A tyrosine in a helix of the target, a ferredoxin from Oceanidesulfovibrio, sits at the centre of this site, with both chains of an antibody Fv closing around it. Every structure and binding outcome here is a computer prediction, with no experiment behind it.

Target sequence: MSKKRVSFSPGGCKMCEACVSLAPECFEIDQDTGMLMQKIEYVDEDLARELCAYCPEDCIEMEDVVEE

Starting antibody, numbered sequentially along each chain: VH: QVQLVETGGGLVQPGGSLRLSCEASEITFSEYVMTWVRQAPGKGLEWVSLISPDGWTLLSDSLKGRFTVSRDNSKNTMNLEMNSLRAGDTAVYYCARGLGDRFSAFDVWGQGTTVTVSS VL: AIQLTQSPSSLSASVGDRVTITCQATHDKVYILNWYQQKPGKAPKLLIYDISTLHTGVPSRFSGSGFGTTFTFTISSLQPEDIATYFCHQVYNRRNIFGPGTKVEIK

A model of the two together, with the target as the first chain:
């Protein structure tokens, strides 16, 4: 299964919580600040594609993982 | 085998309301994303809404404020509450289940229930 | 507005013919692209997901490919049971969008 690197840019995030619902292992709401936090950046390609597709503000991007 | 059955369709006047239900035969219903998709007579498929296993919901932009999706995992049901109905809402309404844990592909579909909005 | 187009809107072909349907997106990056088959009076059936992956039980004569904004669905050898309307489907900006459909008939 191909892994992809997912990056999160919080500046545009509207807190729709799609990413938490899709990938609770990768994203969570910080209980102290109420802000979205990324926990894990390497995910299977199919999940990465869904995260990008469901983010309304393009806050999530995916890229290939190159081992060098 | 997994089956989905939609109920609650019927004839309603413009401005009226209906509640559609989708009942699943499989005990693992609570693990799946569920979706509503409609098809007007002679037309293509139009996505209506989806709901995640934990209750996160998403509706088509044009239907926000009029439709609400919900689920009751203890009863293996998903519901669509439709208000302020218009002639353009006339369609066959299908419920469908996400493929595995996916939000983006739907592999099990019901047979649909027909909603007709007419004076 | 975010849309999918499909070409052709309808086609008629002989049994054994190669059939090709094109789905075109109006925006640049397409992460999710699927294909469904719908026979008259029936619910849609998932054939292909993630551009090119055949769903379980789908005959190998069906295939999908594409990149960028243009995606192709192919039936390598049309069979009588393939009479249906075919829809592409994408998810973009949290909207599920279906193409308008391509009706396939046998001559």

That tyrosine is Tyr54. Heavy Leu50, Leu58 and Phe103 and light Val91 and Arg94 surround it, and light Asn96 hydrogen bonds to it. Nearby, heavy CDR-H2 meets target Ser21, CDR-H3 faces the acidic Asp46 and Glu50, and light CDR-L1 covers Arg49. This design is the first incumbent, the best so far, on which each mutant is built and against which it is judged.

The first mutant changes light isoleucine 32 to leucine and light valine 91 to methionine. Predicted binding diminishes sharply. Ile32 rests against target Arg49 and Glu50, and Val91 against Ala53 and Tyr54, whereas the mutant cannot be placed reliably. Both changes keep hydrophobicity but remove a β-branch, so shape may matter at one or both positions.

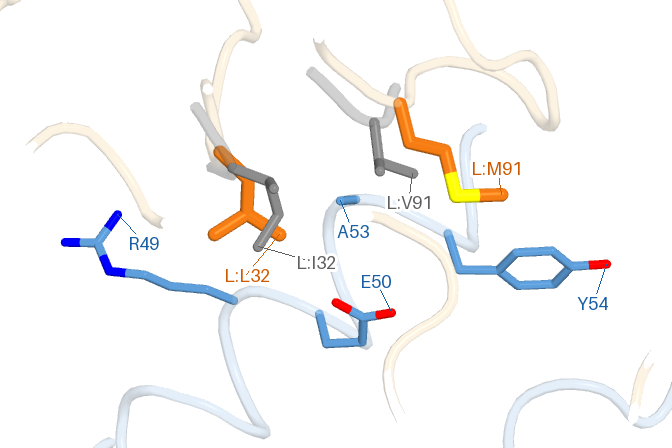
Light isoleucine 32 to leucine and valine 91 to methionine by target Arg49, Glu50, Ala53 and Tyr54, with old side chains gray, new ones orange and target residues blue. These views use one predicted model apiece and draw its polar contacts as dashes; the text follows the consensus of the predictions, so the two can differ.

Changing light valine 91 to alanine, asparagine 93 to aspartate and arginine 94 to lysine is predicted to diminish binding. In the incumbent, the backbones of Asn93 and Arg94 hydrogen bond to that of target Ala53. The mutant's docking is uncertain, but alanine would cover less of Tyr54, and aspartate would bring negative charge near target Asp58.

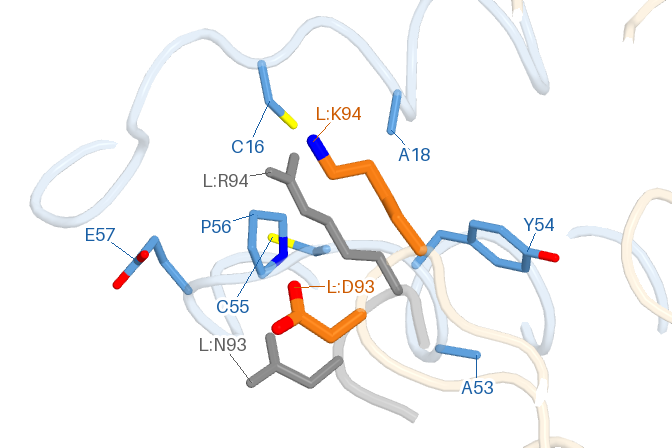
Light arginine 94 to lysine and asparagine 93 to aspartate, around target Ala53, Tyr54 and Pro56.

Heavy serine 52 to histidine, on its own, diminishes predicted binding. The serine hydrogen bonds to target Ser21, and with histidine no dependable complex emerges. An imidazole can also hydrogen bond, but probably needs more room than this spot offers.

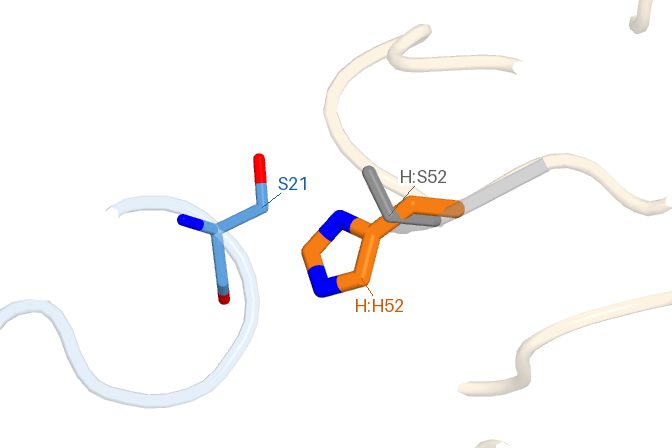
Heavy serine 52 to histidine, beside target Ser21.

With heavy phenylalanine 103 to methionine, predicted binding holds about level. Methionine keeps the contacts with target Leu22 and Tyr54 and the backbone hydrogen bonds to Glu50 and Tyr54, and also reaches Ser21. A flexible hydrophobic chain apparently substitutes for the ring, but the incumbent stays.

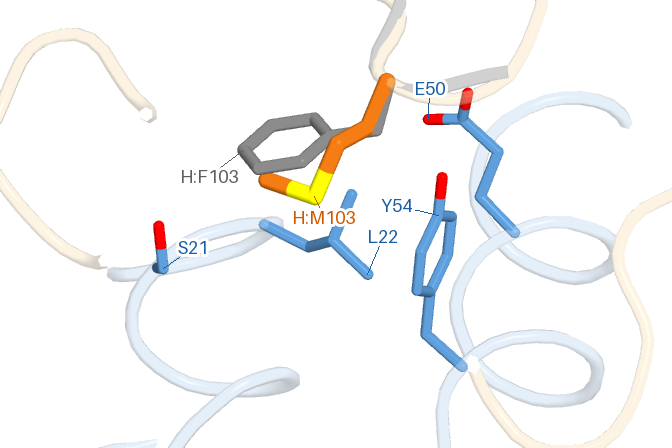
Heavy phenylalanine 103 to methionine, among target Ser21, Leu22, Glu50 and Tyr54.

Together, heavy alanine 105 to valine, light lysine 29 to arginine and light asparagine 93 to arginine are predicted to boost binding. Arg93 keeps the backbone bond to target Ala53 and the contact with Pro56, and adds a salt bridge to Asp58. Arg29 just grazes Glu61, position 105 has no lasting target contact before or after, and heavy Arg102 gains a salt bridge to Glu50. Long cationic side chains plausibly suit this acidic surface, though no single change can take the credit. This mutant becomes the incumbent.

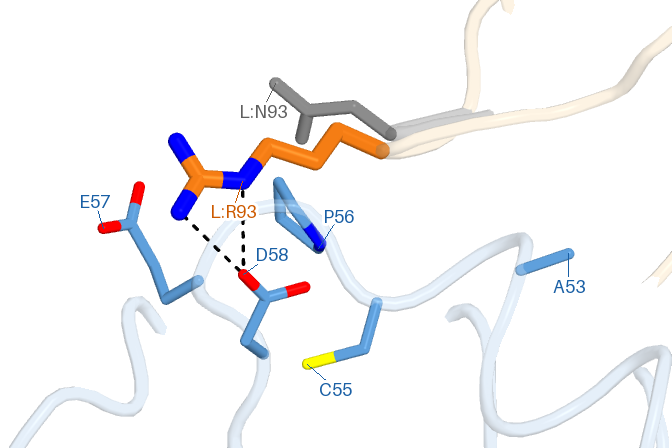
Light asparagine 93 to arginine, near target Ala53, Pro56 and Asp58.

Heavy phenylalanine 103 to tyrosine leaves predicted binding essentially unchanged. The ring still lies against target Leu22 and Tyr54, and the new hydroxyl allows hydrogen bonds to the side chain and backbone of Ser21. Heavy Asp54 loses its own bond to Ser21, however, so gain and loss may cancel. Phenylalanine is kept.

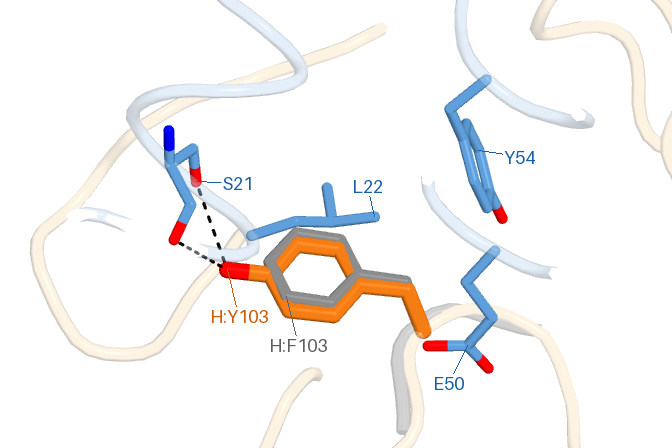
Heavy phenylalanine 103 to tyrosine, with target Ser21, Leu22, Glu50 and Tyr54.

The next mutant combines heavy serine 104 to isoleucine, light tyrosine 31 to arginine and light arginine 93 to serine. It is predicted to diminish binding greatly, and finds no convincing position on the target. Isoleucine lacks the hydroxyl that Ser104 offers Glu50, and serine cannot form the salt bridge to Asp58. Arg31 puts a positive charge near target Arg49, replacing a ring that spans Arg49, Cys52, Ala53 and Met62. Any of these could contribute.

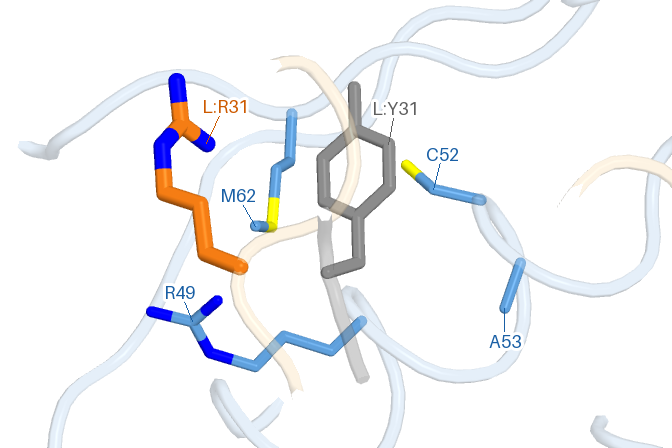
Light tyrosine 31 to arginine, by target Arg49, Cys52, Ala53 and Met62.

Heavy serine 52 to glutamine, arginine 102 to asparagine and phenylalanine 103 to arginine together diminish predicted binding severely. The mutant's orientation is unresolved, so the reasons are inferred from the incumbent. Glutamine may crowd target Ser21, asparagine gives up the salt bridge to Glu50, and Arg103 brings charge to the hydrophobic patch of Leu22 and Tyr54.

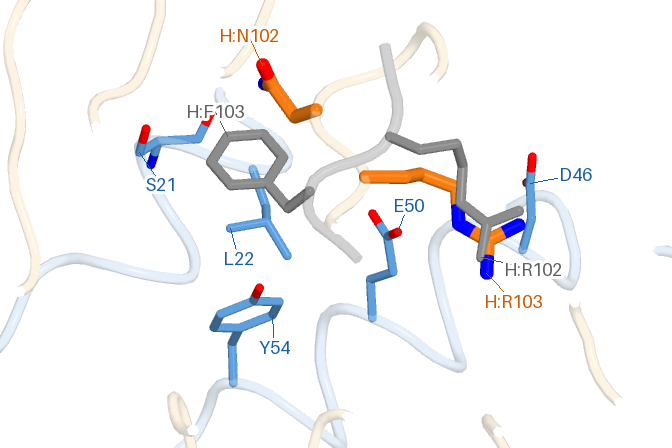
Heavy phenylalanine 103 to arginine and arginine 102 to asparagine, overlaid on the incumbent's pose near target Leu22, Asp46, Glu50 and Tyr54.

Pairing heavy tryptophan 56 to valine with light arginine 94 to isoleucine is predicted to diminish binding steeply. Trp56 covers target Ala18 and Ser21 and hydrogen bonds to the Cys16 backbone, while Arg94 lies along Tyr54 and Pro56. No trustworthy arrangement replaces these contacts. Valine has neither the indole's breadth nor its NH, and branched isoleucine might disturb CDR-L3.

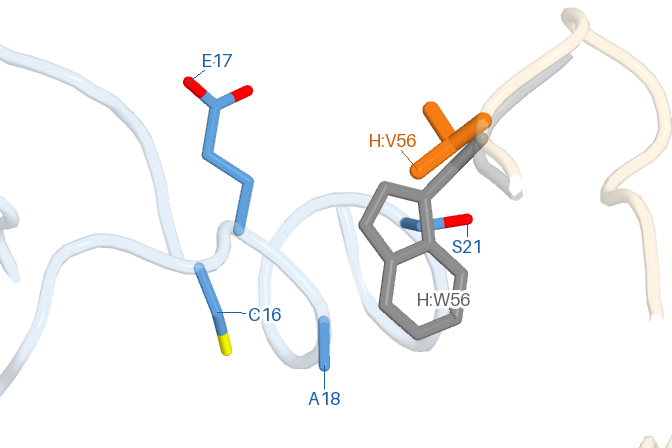
Heavy tryptophan 56 to valine, overlaid on the incumbent's pose by target Cys16, Glu17, Ala18 and Ser21.

Heavy serine 104 to glycine, light isoleucine 32 to phenylalanine and light asparagine 96 to aspartate diminish predicted binding. Gly104 makes backbone hydrogen bonds to target Glu50 and Tyr54, but the side-chain bond to Glu50 is gone. Asp96 only brushes Tyr54, where asparagine hydrogen bonds. Phe32 touches Glu50 as well as Arg49, while light Tyr31 loses Met62. The lost interactions seem to outweigh the new ones.

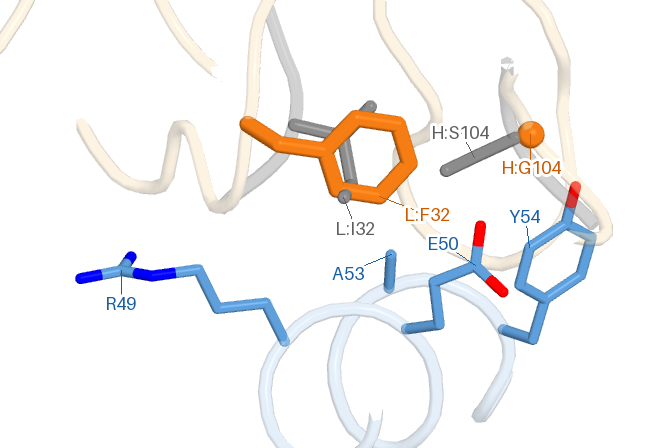
Light isoleucine 32 to phenylalanine and heavy serine 104 to glycine, with target Arg49, Glu50, Ala53 and Tyr54.

Light arginine 93 to glutamine makes little difference to predicted binding. The contacts with target Ala53 and Pro56 persist, and a hydrogen bond to Asp58 replaces the salt bridge. A donor that reaches Asp58 therefore seems sufficient, charged or not. Arginine remains in the incumbent.

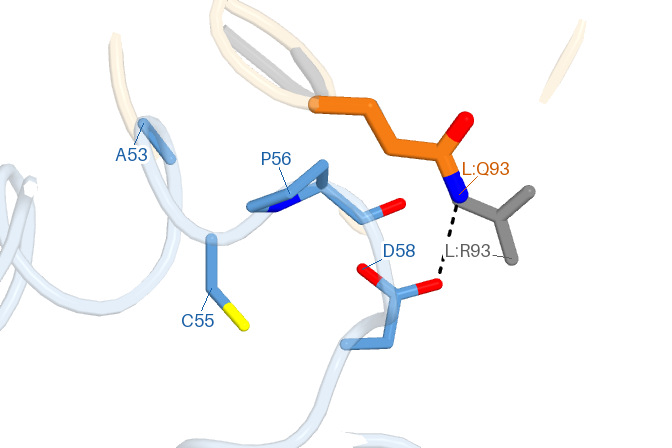
Light arginine 93 to glutamine, near target Ala53, Pro56 and Asp58.

Changing heavy leucine 58 to isoleucine, heavy valine 105 to proline and light arginine 93 to proline is predicted to diminish binding drastically. The complex is too uncertain to read. Leu58 borders target Tyr54, and isoleucine would reshape that contact. Proline has no backbone NH and restricts loop geometry, which could upset CDR-H3 or the backbone pairing of position 93 with Ala53. It also offers Asp58 no partner.

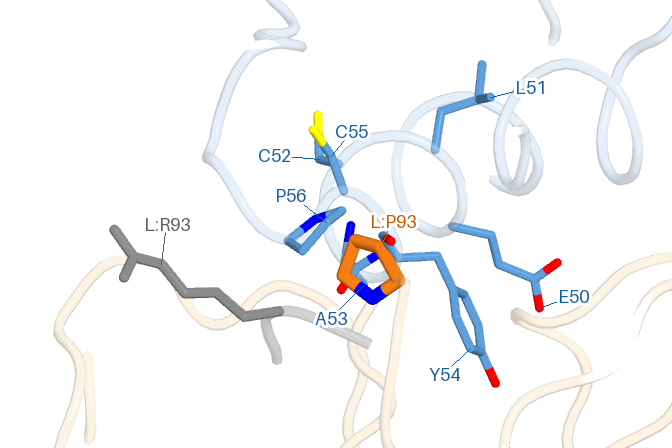
Light arginine 93 to proline, overlaid on the incumbent's pose near target Ala53, Tyr54 and Pro56.

Heavy aspartate 101 to arginine is predicted to boost binding. The aspartate sits close to target Asp46, like charge against like. Arginine removes that pairing, forms a salt bridge with Glu25, hydrogen bonds to the Leu22 backbone and leans on Leu47. Elsewhere, light Asp50 gains contact with Arg49, and heavy Ser104 sits less snugly against Glu50. The gain belongs to this one change, most likely because repulsion becomes attraction, and Arg101 joins the incumbent.

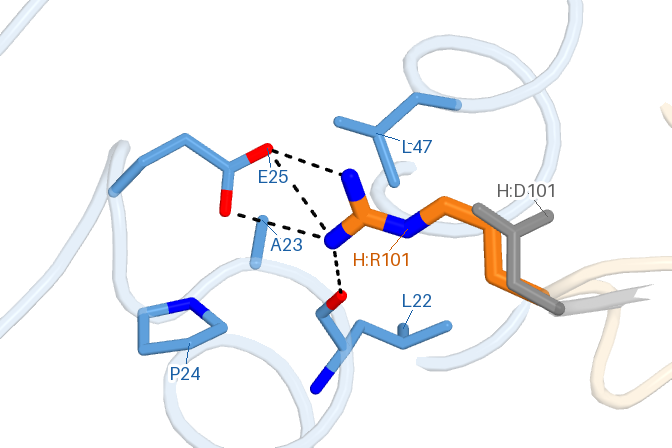
Heavy aspartate 101 to arginine, among target Leu22, Pro24, Glu25 and Leu47.

Light tyrosine 92 to phenylalanine with light arginine 94 to asparagine boosts predicted binding. Position 92 stays marginal, skimming target Ala53 and no longer Asp58. Asn94 keeps arginine's backbone bond to Ala53 and its contacts with Tyr54 and Pro56. Heavy Ser104 settles back against Glu50, and light Asp50 withdraws from Arg49. These small shifts do not clearly explain the gain. Both changes are carried forward.

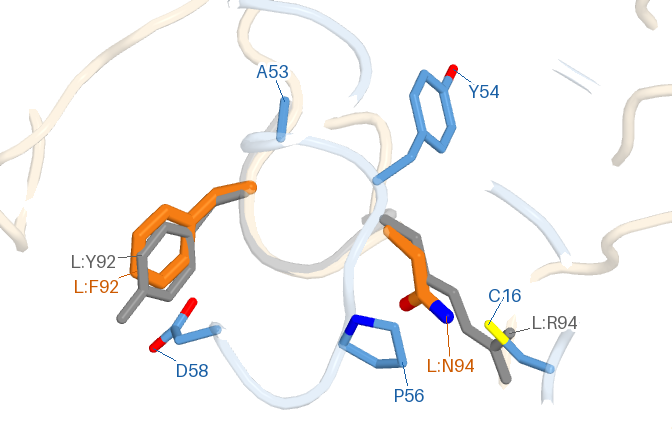
Light arginine 94 to asparagine and tyrosine 92 to phenylalanine, by target Ala53, Tyr54, Pro56 and Asp58.

Heavy tryptophan 56 to methionine and serine 104 to proline are together predicted to diminish binding markedly, leaving no well-defined complex. Methionine cannot reproduce the indole's bond to the target Cys16 backbone or its flat cover over Glu17, Ala18 and Ser21. Proline removes both the hydroxyl and the backbone NH with which Ser104 can engage Glu50.

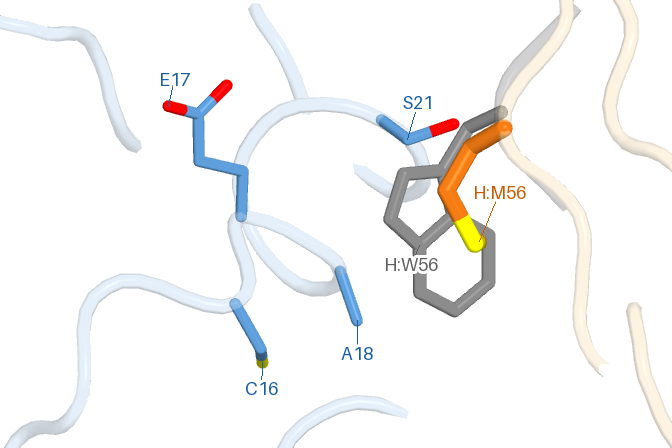
Heavy tryptophan 56 to methionine, over target Cys16, Glu17, Ala18 and Ser21.

Light aspartate 50 to leucine, a single change in CDR-L2, diminishes predicted binding by a wide margin. The aspartate has only a glancing contact with target Asp46, yet the mutant cannot be docked with any assurance. Direct contacts do not account for this. The carboxylate may complement nearby target Arg49 or help organise the antibody's loops.

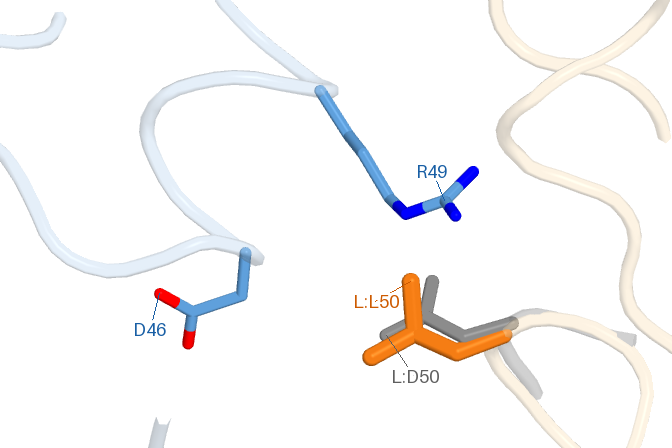
Light aspartate 50 to leucine, overlaid on the incumbent's pose near target Asp46 and Arg49.

A mutant with heavy aspartate 54 to tryptophan, heavy phenylalanine 103 to leucine and light valine 30 to threonine is predicted to diminish binding strongly. Trp54 presses against target Ser21 without the aspartate's hydrogen bond, and heavy Ser52 loses its bond there too. Leu103 keeps Leu22, Tyr54 and its backbone bonds but leaves Ser21, and Thr30 drops a faint contact with Arg49. Heavy Trp56 also loses Glu17, and heavy Arg101 its salt bridge to Glu25. Disruption around Ser21 is a plausible cause, though the changes cannot be separated.

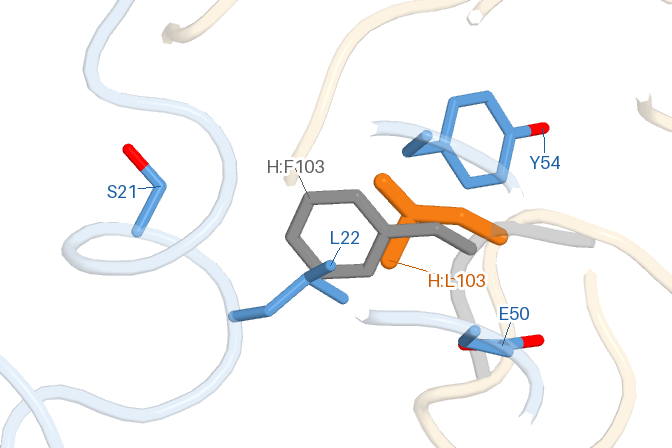
Heavy phenylalanine 103 to leucine, with target Ser21, Leu22, Glu50 and Tyr54.

The best design overall carries heavy Arg101 and Val105 and light Arg29, Phe92, Arg93 and Asn94. It is predicted to bind far better than the start, with moderate confidence in the modelled interface, where Arg29 now forms a salt bridge with target Glu61.

Final sequence: VH: QVQLVETGGGLVQPGGSLRLSCEASEITFSEYVMTWVRQAPGKGLEWVSLISPDGWTLLSDSLKGRFTVSRDNSKNTMNLEMNSLRAGDTAVYYCARGLGRRFSVFDVWGQGTTVTVSS VL: AIQLTQSPSSLSASVGDRVTITCQATHDRVYILNWYQQKPGKAPKLLIYDISTLHTGVPSRFSGSGFGTTFTFTISSLQPEDIATYFCHQVFRNRNIFGPGTKVEIK

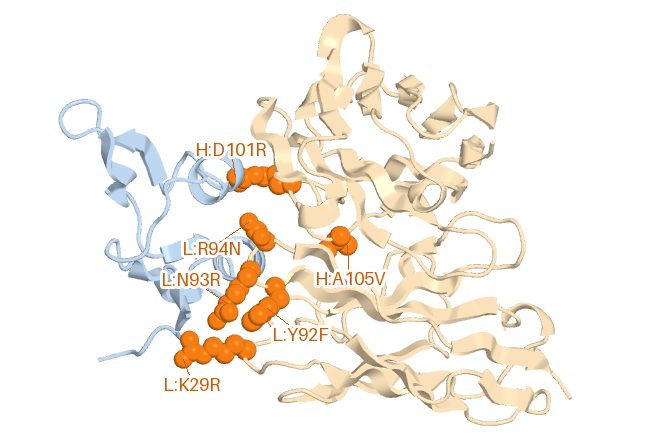
The whole final complex, with the target pale blue, the antibody pale orange and side chains that differ from the start as orange spheres.

The predictions favor a largely hydrophobic enclosure for target Tyr54, built from heavy Leu50, Leu58 and Phe103 and light Val91, with light Asn96 as a hydrogen-bond partner. Methionine or tyrosine serves about as well at heavy 103. Light 93 and 94 pair with the Ala53 backbone, and light Tyr31 and Ile32 cover Arg49. Around Ser21, the favored arrangement is small polar residues at heavy 52 and 54 beside the broad ring of Trp56.

The acidic rim calls for cations and hydrogen-bond donors: heavy Arg101 for Glu25, heavy Arg102 and Ser104 for Glu50, light Arg29 for Glu61, and arginine or glutamine at light 93 for Asp58. The clearest things to avoid are aspartate at heavy 101, histidine at heavy 52 and leucine in place of light Asp50. Prolines in the CDR3 loops and replacements of heavy Trp56, heavy Ser104 or light Val91 also look unfavorable, though that evidence comes only from mutants with several changes.